# Three Helices on an Arginine-Rich Groove: A Minibinder Against an SRPBCC Protein

## The two chains and the site

The target is a bacterial SRPBCC family protein, or one domain of it; the family is known for a fold that wraps a sheet around a long helix to form a cavity. The binder is a 73-residue minibinder of three helices.

Target sequence: MRIEFSEFIPLPAEDVFAYFRTPADWVRLYGFAGHSEDRGAGWYAVPLQRFPFPLVAKNTALELPRLAHWEFRGFWRGCGEVRITERPGGVQLEGYEEITARWLPGLSWLLARLFMEREFRRIWALGCRRLRRQAGEAVA

Starting binder sequence: LLLFLSPEELARLRAERRRRYREADRLNKEFYAEWRAEHPDEPGLDDDYHRRMAEAFFRSPKGRRYLYLIFNQ

Predicted starting complex, target first:
């Protein structure tokens, strides 16, 4: 399962990338209740909203302030990436998540996949909304 | 039931759903804290850890209550 996104954010690249330097920084963007846990060797357990198990993630590539690539494991496995391209007035934030479930039998696997696709899309929409709110506060 | 709901009754049902989600989250957070306390030396990076945690959660009273609150509405 692959989820892609592309959004214009009227903020400097460095301000947007601050949320992607480590997986622990994701909670500051998405505002989840709770804290990430350091699991060693660059791995963090990041809480998810409306799901009972954390996402355990590590950044596998960084090109400051333009690119972060990560892998994750746990109940879900996969990888993701964000790319920041400077544009007049801000940045284009582009990226994807590739997600695999590994423990669900039959039709339950299909239902869980559809649920997680919806939840991952919702999480990204929330993050983009918060970045735009931050941009509006900087202008005001 | 849903055939005759007023806007006020719909708002009440949505508020009840939000309360159920908050309670489900609380149960999960409590289970997770207990699980971490019982497994302090495991970093939780391997599939076996996550499989054992998932099985324990769904077999526990907290996990069963969680599923009821989220999926049997």
């Amino acid at each position: 399962m692959r989820i892609e996104f592309s959004e214009f954010i009227p903020l400097p690249a460095e301000d947007v990338f601050a949320y992607f330097r480590t997986p622990a920084d994701w909670v500051r963007l998405y505002g989840f209740a709770g804290h990430s846990e350091d699991r060693g060797a660059g791995w963090y357990a990041v809480p998810l909203q409306r799901f009972p198990f954390p996402l355990v993630a590590k950044n596998t590539a960084l090109e400051l302030p333009r690119l972060a690539h990560w892998e994750f494991r746990g109940f879900w496995r996969g990888c993701g990436e964000v790319r920041i391209t400077e544009r007049p007035g801000g940045v284009q934030l582009e990226g994807y998540e590739e997600i695999t479930a590994r423990w669900l039998p039959g039709l339950s696997w299909l239902l869980a996949r559809l649920f997680m696709e919806r939840e991952f899309r919702r999480i990204w929409a929330l993050g983009c909304r918060r970045l735009r709110r931050q941009a509006g506060e900087a202008v005001a | 039931l849903l055939l005759f709901l007023s806007p006020e009754e719909l708002a009440r049902l949505r508020a009840e759903r939000r309360r159920r989600y908050r309670e489900a989250d609380r149960l999960n957070k409590e289970f997770y804290a207990e699980w971490r306390a019982e497994h302090p030396d495991e970093p939780g990076l391997d599939d076996d850890y996550h499989r054992r945690m998932a099985e324990a959660f769904f077999r526990s009273p907290k996990g069963r209550r969680y599923l009821y609150l989220i999926f049997n509405q």

The target's site mixes greasy and charged surface. The loop from L48 to P54 offers F51, P52 and F53. Strands supply E37, R39 and W43, a second loop carries R102, W103 and P105, and a helix contributes F115 and R118. Arginines recur throughout.

Binder helix 1 runs along the 48–54 loop and the strand residues E37 and R39. The binder's connecting loop, around positions 43 to 45, lies by R39 and W43. Helix 2 covers F53 and W103, and helix 3 reaches P52.

Every structure here is modelled, and every verdict on binding is computed from how a structure prediction model scored the interface; nothing was measured. Each mutant is compared with the incumbent, the best design so far.

## Helix 1 along the strand and the proline loop

The first mutant carries two replacements, Y32E and Y49T. In the starting design, Y32 on helix 1 hydrogen-bonds to the target's E37 and R39 and rests against P54, while Y49 on helix 2 only grazes R39. This mutant ranks worse, and the starting design remains the incumbent. Neither new side chain is placed reliably against the target. Glutamate could answer R39 but would repel E37, which may explain part of the loss; the two replacements are not separated.

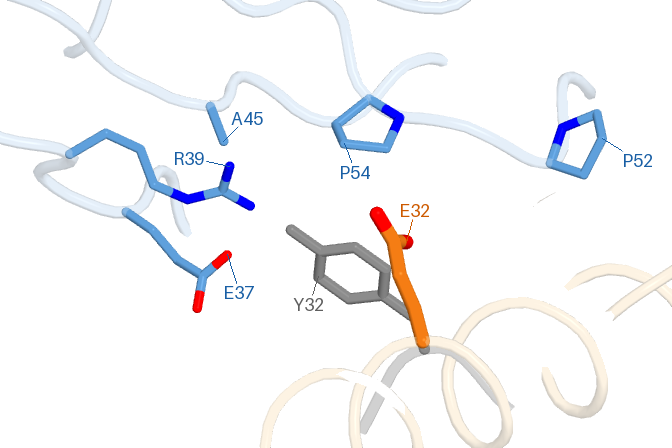
Y32E, with the old side chain in gray, the new one in orange and target residues including E37, R39 and P54 in blue. The close-ups each come from a single predicted structure, whose polar contacts are dashed; the text goes by what most predictions agree on, which may be fewer bonds.

The next mutant has one replacement, N28S, also on helix 1. N28 packs against the target's P52 and hydrogen-bonds to its backbone. The calculation favors the change, and S28 is carried forward. Serine gives up that hydrogen bond but touches both F51 and P52, and the binder's D25 now hydrogen-bonds to the backbone of R50. The smaller side chain possibly lets the helix settle into a better position.

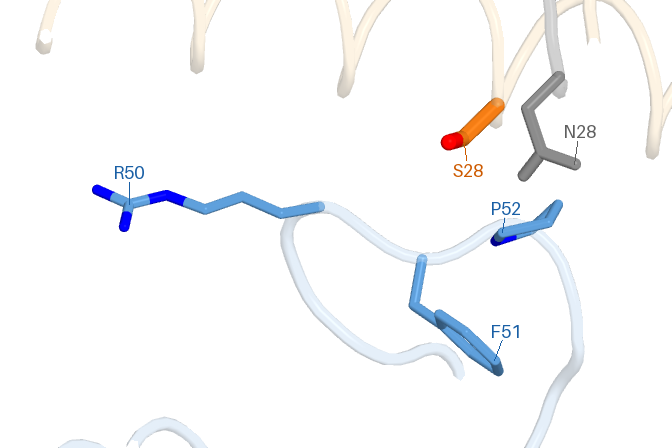
N28S beside the target's R50, F51 and P52.

## The connecting loop and the middle of helix 2

P43R and M53E arrive together. P43, in the binder's loop, makes a hydrogen bond to R39 through its own backbone; M53, on helix 2, packs on F53. The pair ranks better than the incumbent, so both are kept. R43 retains the backbone hydrogen bond and adds one from its side chain to the backbone of R39, while E53 still lies against F53. A negative charge at 53 plausibly suits a site so rich in arginine, but this mutant alone cannot divide the credit.

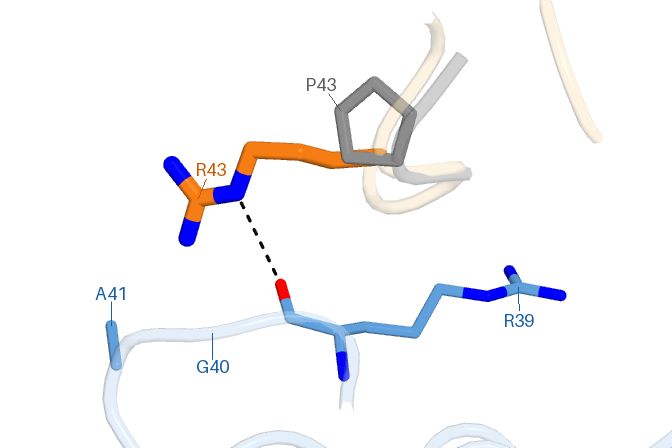
P43R beside the target's R39, G40 and A41.

## Helix 1 again, with helix 3 alongside

Position 32 returns in the mutant Y32L, Y49Q. Y32 still hydrogen-bonds to E37 and R39 and touches P54; Y49 remains marginal. The predicted loss is large, and the incumbent stands. L32 turns to F53 instead, Q49 finds no lasting partner, and D25 loses its contacts with R50. Leucine cannot hydrogen-bond to the charged pair, a likely contributor.

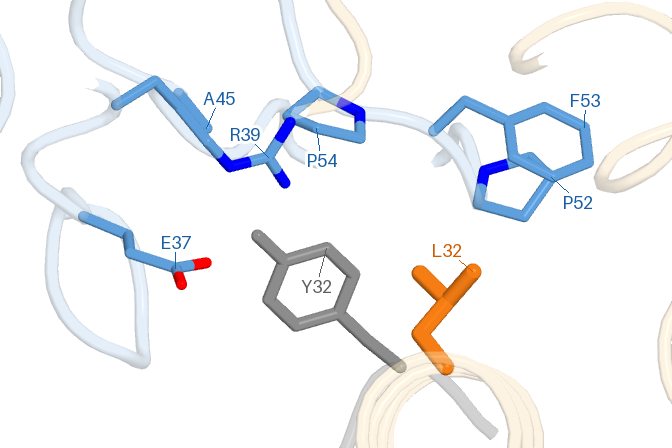
Y32L among target residues including E37, R39, F53 and P54.

The next mutant combines D25N on helix 1 with Y66F on helix 3. Both original side chains hydrogen-bond to the backbone of R50 and pack on that residue, and Y66 also covers P52. The calculation strongly disfavors the pair, which is dropped. N25 merely skims L48 and Q49, and F66 keeps only P52. Phenylalanine has no hydroxyl and asparagine no charge, so the weakened hold on R50 is a reasonable, though shared, explanation.

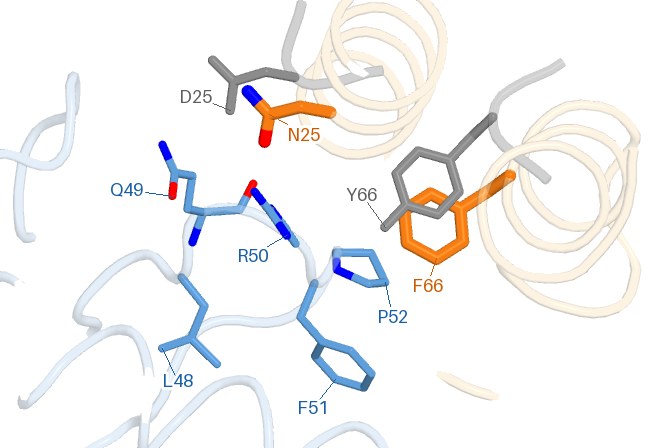
Y66F and D25N near the target's R50, F51 and P52.

## The loop and the face of helix 2

R43D and A54F come next. R43 holds R39 by its backbone and side chain; A54, on helix 2, sits against F53 and F75. This mutant ranks far worse, leaving the incumbent in place. D43 has only a glancing contact with R39. F54 still touches both phenylalanines, yet D25 lets go of R50. A ring where alanine sat may be too bulky, but the aspartate could equally be to blame.

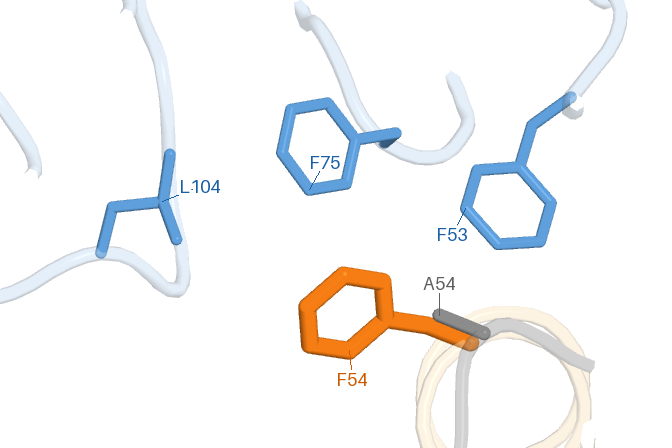
A54F beside the target's F53, F75 and L104.

Helix 1 and helix 2 change together in S28L, H50T. S28 touches F51 and P52, and H50 packs on G74. A large predicted loss follows, and neither replacement is retained. L28 keeps P52 but not F51; T50 contacts G74 and F75. Elsewhere, D25 loses R50 and Y32 loses its hydrogen bond to E37. Leucine's extra bulk might shift helix 1 off its partners.

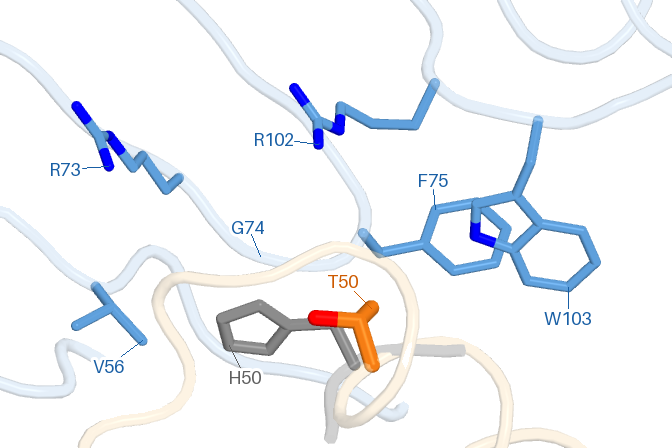
H50T near target residues including G74, F75 and W103.

In R43E, R51M, the first replacement again removes the loop arginine that hydrogen-bonds to R39, and the second removes a helix 2 arginine packed on W103. The mutant falls far below the incumbent and is set aside. Neither E43 nor M51 can be placed with any certainty. Arginine's positive charge can favor an aromatic ring such as W103, an attraction methionine lacks, but the two changes remain entangled.

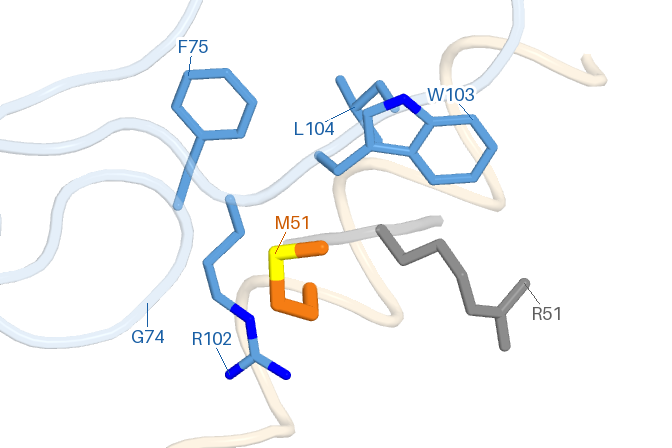
R51M near target residues including R102 and W103.

E53K stands alone: it swaps the helix 2 glutamate that packs on F53 for lysine. The calculation disfavors it heavily, and E53 stays. The model no longer settles on a dependable position for this side chain. With no second replacement to share the blame, reversing the charge near an arginine-rich surface is the simplest inference.

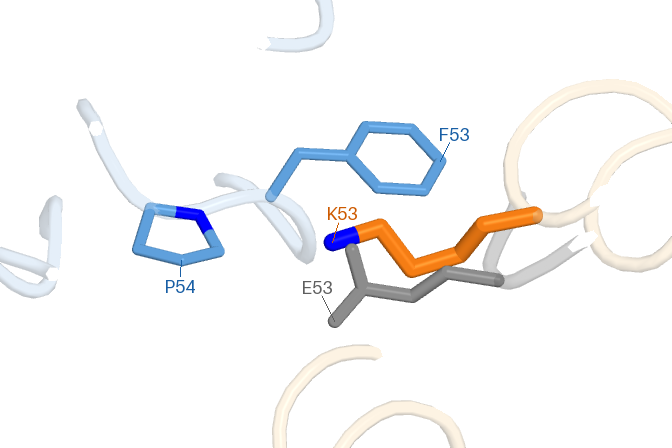
E53K beside the target's F53 and P54.

S28V and R43D are tried as a pair. S28 touches F51 and P52, and R43 holds R39. The result is a severe drop in rank, so the incumbent is unchanged. Both new side chains are left without a trustworthy placement. Valine is bulkier than serine and cannot hydrogen-bond, which may not suit this position, though D43 is present too.

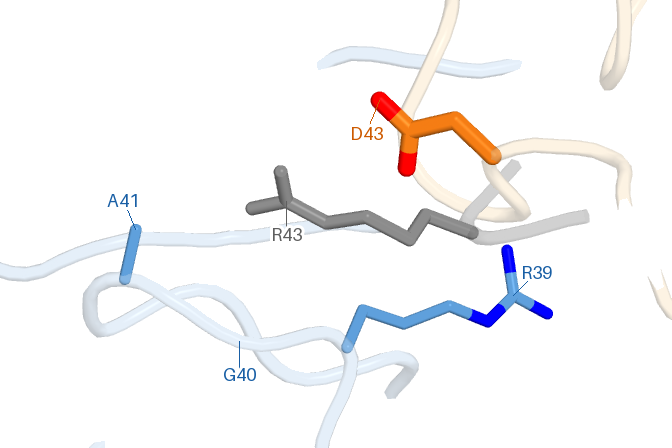
R43D beside the target's R39, G40 and A41.

## Helix 3 beyond the proline contact

Y68F removes a hydroxyl from helix 3 at a position with no lasting contact to the target. The mutant ranks level with the incumbent and is not adopted. F68 has no lasting contact either, so a neutral result is unsurprising.

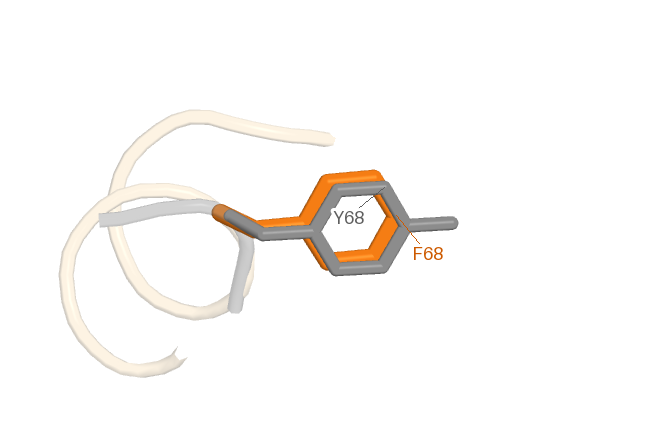
Y68F, with no target residue close enough to be drawn.

F71L trims another helix 3 side chain, one that also lacks a steady partner in the incumbent. Again the calculation sees no real difference, and F71 stays. L71 makes no steady contact, so there is little for the change to alter.

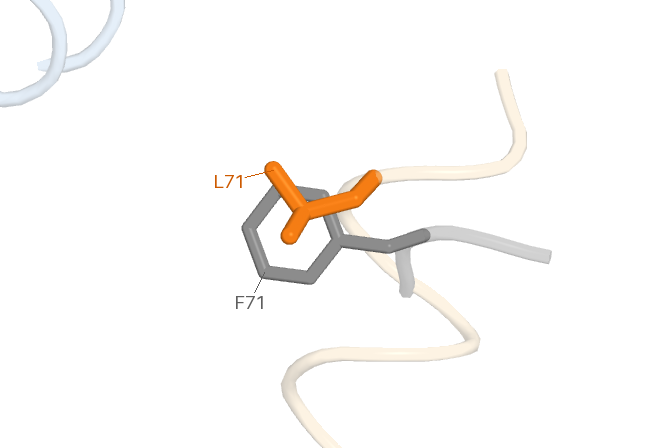
F71L, with no target residue close enough to be drawn.

## Helix 2 between the two target loops

D47Q and F57D both fall on helix 2. D47 forms a salt bridge with R102 and packs on W103; F57 covers P52 and F53. The mutant ranks far worse, and both original residues remain. The replacements have no reliable placement. Glutamine cannot form the salt bridge, and aspartate puts a charge where a greasy ring was, so either could contribute.

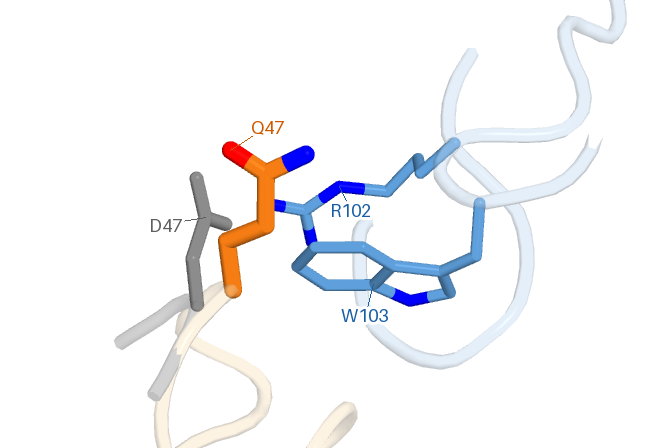
D47Q beside the target's R102 and W103.

S28N and R43P together restore the starting residues at two positions while E53 stays. S28 touches F51 and P52; R43 holds R39. The mutant comes out about even, so the incumbent is kept. N28 regains its hydrogen bond to the backbone of P52, P43 barely meets R39, and D25 loses R50. Gains and losses may offset each other, which leaves the separate value of S28 and R43 uncertain.

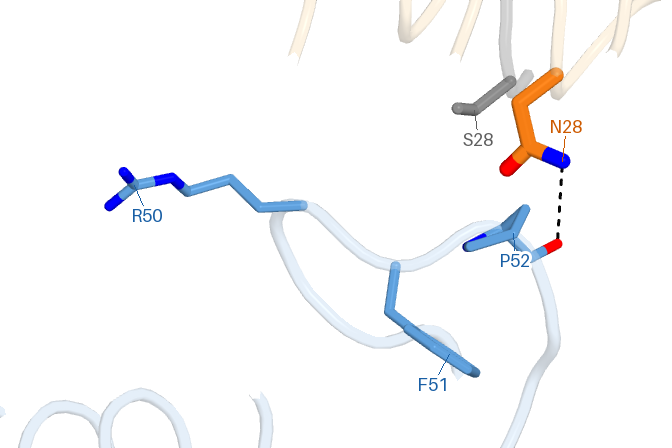
S28N beside the target's R50, F51 and P52.

F58W is paired with Y68F. F58, on helix 2, packs on F53 and F75; Y68 still has no steady contact. This mutant earns a predicted gain and becomes the incumbent. W58 keeps both phenylalanines, adds P105 and hydrogen-bonds to the backbone of W103, while Y21 now packs on F115. Since Y68F alone was neutral, the larger, hydrogen-bonding tryptophan is the likelier source.

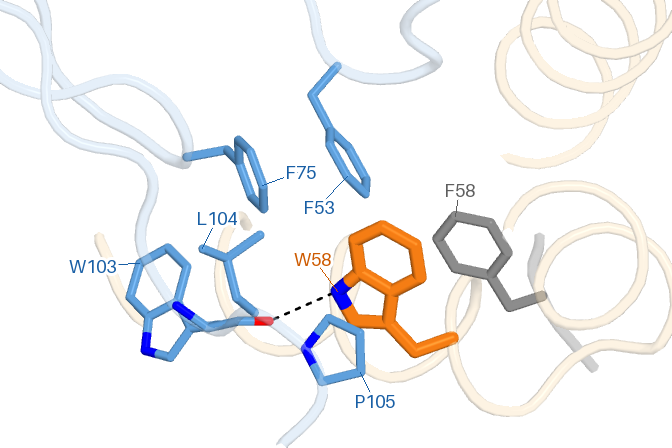
F58W among target residues including F53, F75, W103 and P105.

## Helix 1 and the loop around W58

K29Q changes a helix 1 residue that only brushes A33. The replacement ranks far worse, so K29 remains. Q29 does no more than brush G34, while Y21 loses F115 and R118, and D25 no longer packs on R50. The small local contact does not account for so large a drop.

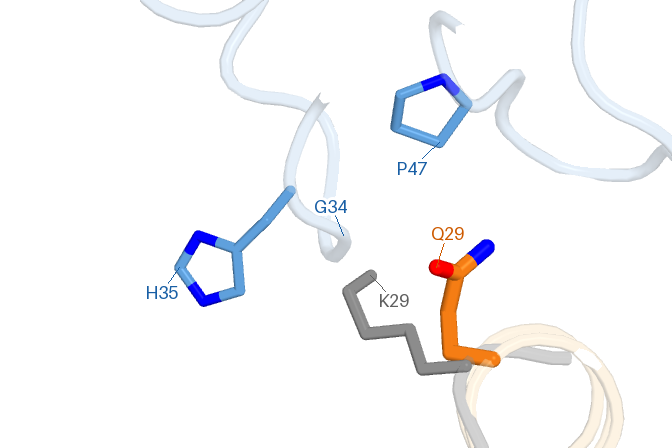
K29Q beside the target's G34, H35 and P47.

R43H tests the loop by itself. In this incumbent, R43 has only slight contact with R39 and G40. The calculation disfavors histidine by a wide margin, and arginine is kept. H43 grazes R39; farther away, Y21 loses its hydrogen bond to R118 and S28 loses F51. Nothing at position 43 itself explains the scale of the loss.

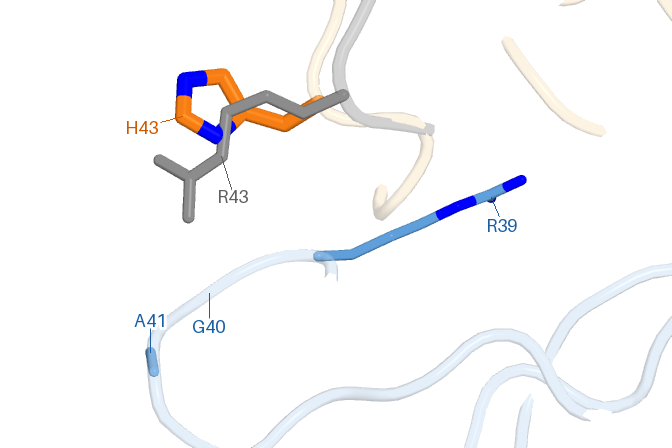
R43H beside the target's R39, G40 and A41.

Y21F and R43L are made together. Y21, on helix 1, packs on R50 and F115 and hydrogen-bonds to R118; R43 has its slight contact with R39 and G40. The pair ranks far below the incumbent and is rejected. F21 scarcely reaches R50, and L43 scarcely reaches R39. Without its hydroxyl, phenylalanine cannot hydrogen-bond to R118, a probable part of the loss.

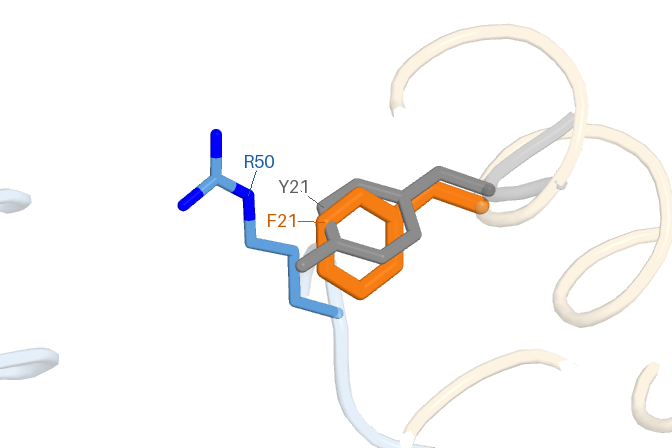
Y21F beside the target's R50.

## The complete interface

The overall best design is the one carrying N28S, P43R, M53E, F58W and Y68F. It ranks far better than the starting design, with a confidently predicted interface.

Final binder sequence: LLLFLSPEELARLRAERRRRYREADRLSKEFYAEWRAEHPDERGLDDDYHRREAEAFWRSPKGRRYLFLIFNQ

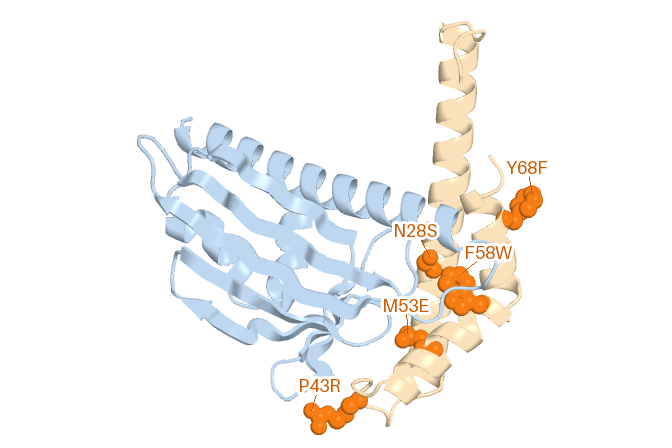
The whole final complex, with the target in pale blue, the binder in pale orange and the side chains that differ from the start as orange spheres.

## What this target wants from a binder

The predictions favor a greasy helix 2 face with acids at its edges. Position 58 appears to want a large aromatic that can also hydrogen-bond: tryptophan spans F53, F75 and P105 and reaches the backbone of W103. F57 covers P52 and F53, and its one replacement, a charged aspartate, failed alongside D47Q. Small A54 also fits here; phenylalanine fared badly there, but only in company.

Charge matters around these rings. Position 53 favors glutamate over lysine, the clearest single comparison, while D47 offers a salt bridge to R102. Negative side chains seem to suit this arginine-rich surface, but not everywhere: Y32E, which puts an acid near E37, did poorly with Y49T.

On helix 1, Y32 serves E37, R39 and P54 with a ring and a hydroxyl, and neither glutamate nor leucine replaced it successfully, each time with a change at 49. Y21 and D25, with Y66 on helix 3, combine packing and hydrogen bonding around R50, F115 and R118; the mutants that removed those polar groups all ranked far worse, though always in pairs. Position 28 favors something small and polar: serine or asparagine rather than leucine or valine. K29 is best left alone, for reasons the contacts do not reveal.

At position 43, arginine is the safest choice. Histidine alone is strongly disfavored, and aspartate, glutamate and leucine fail in combinations, yet proline alongside N28 comes out even. Position 68 tolerates losing its hydroxyl. F71 tolerated leucine when it had no steady contact, but in the final model it packs on S108, L111 and A112, so that tolerance may no longer hold.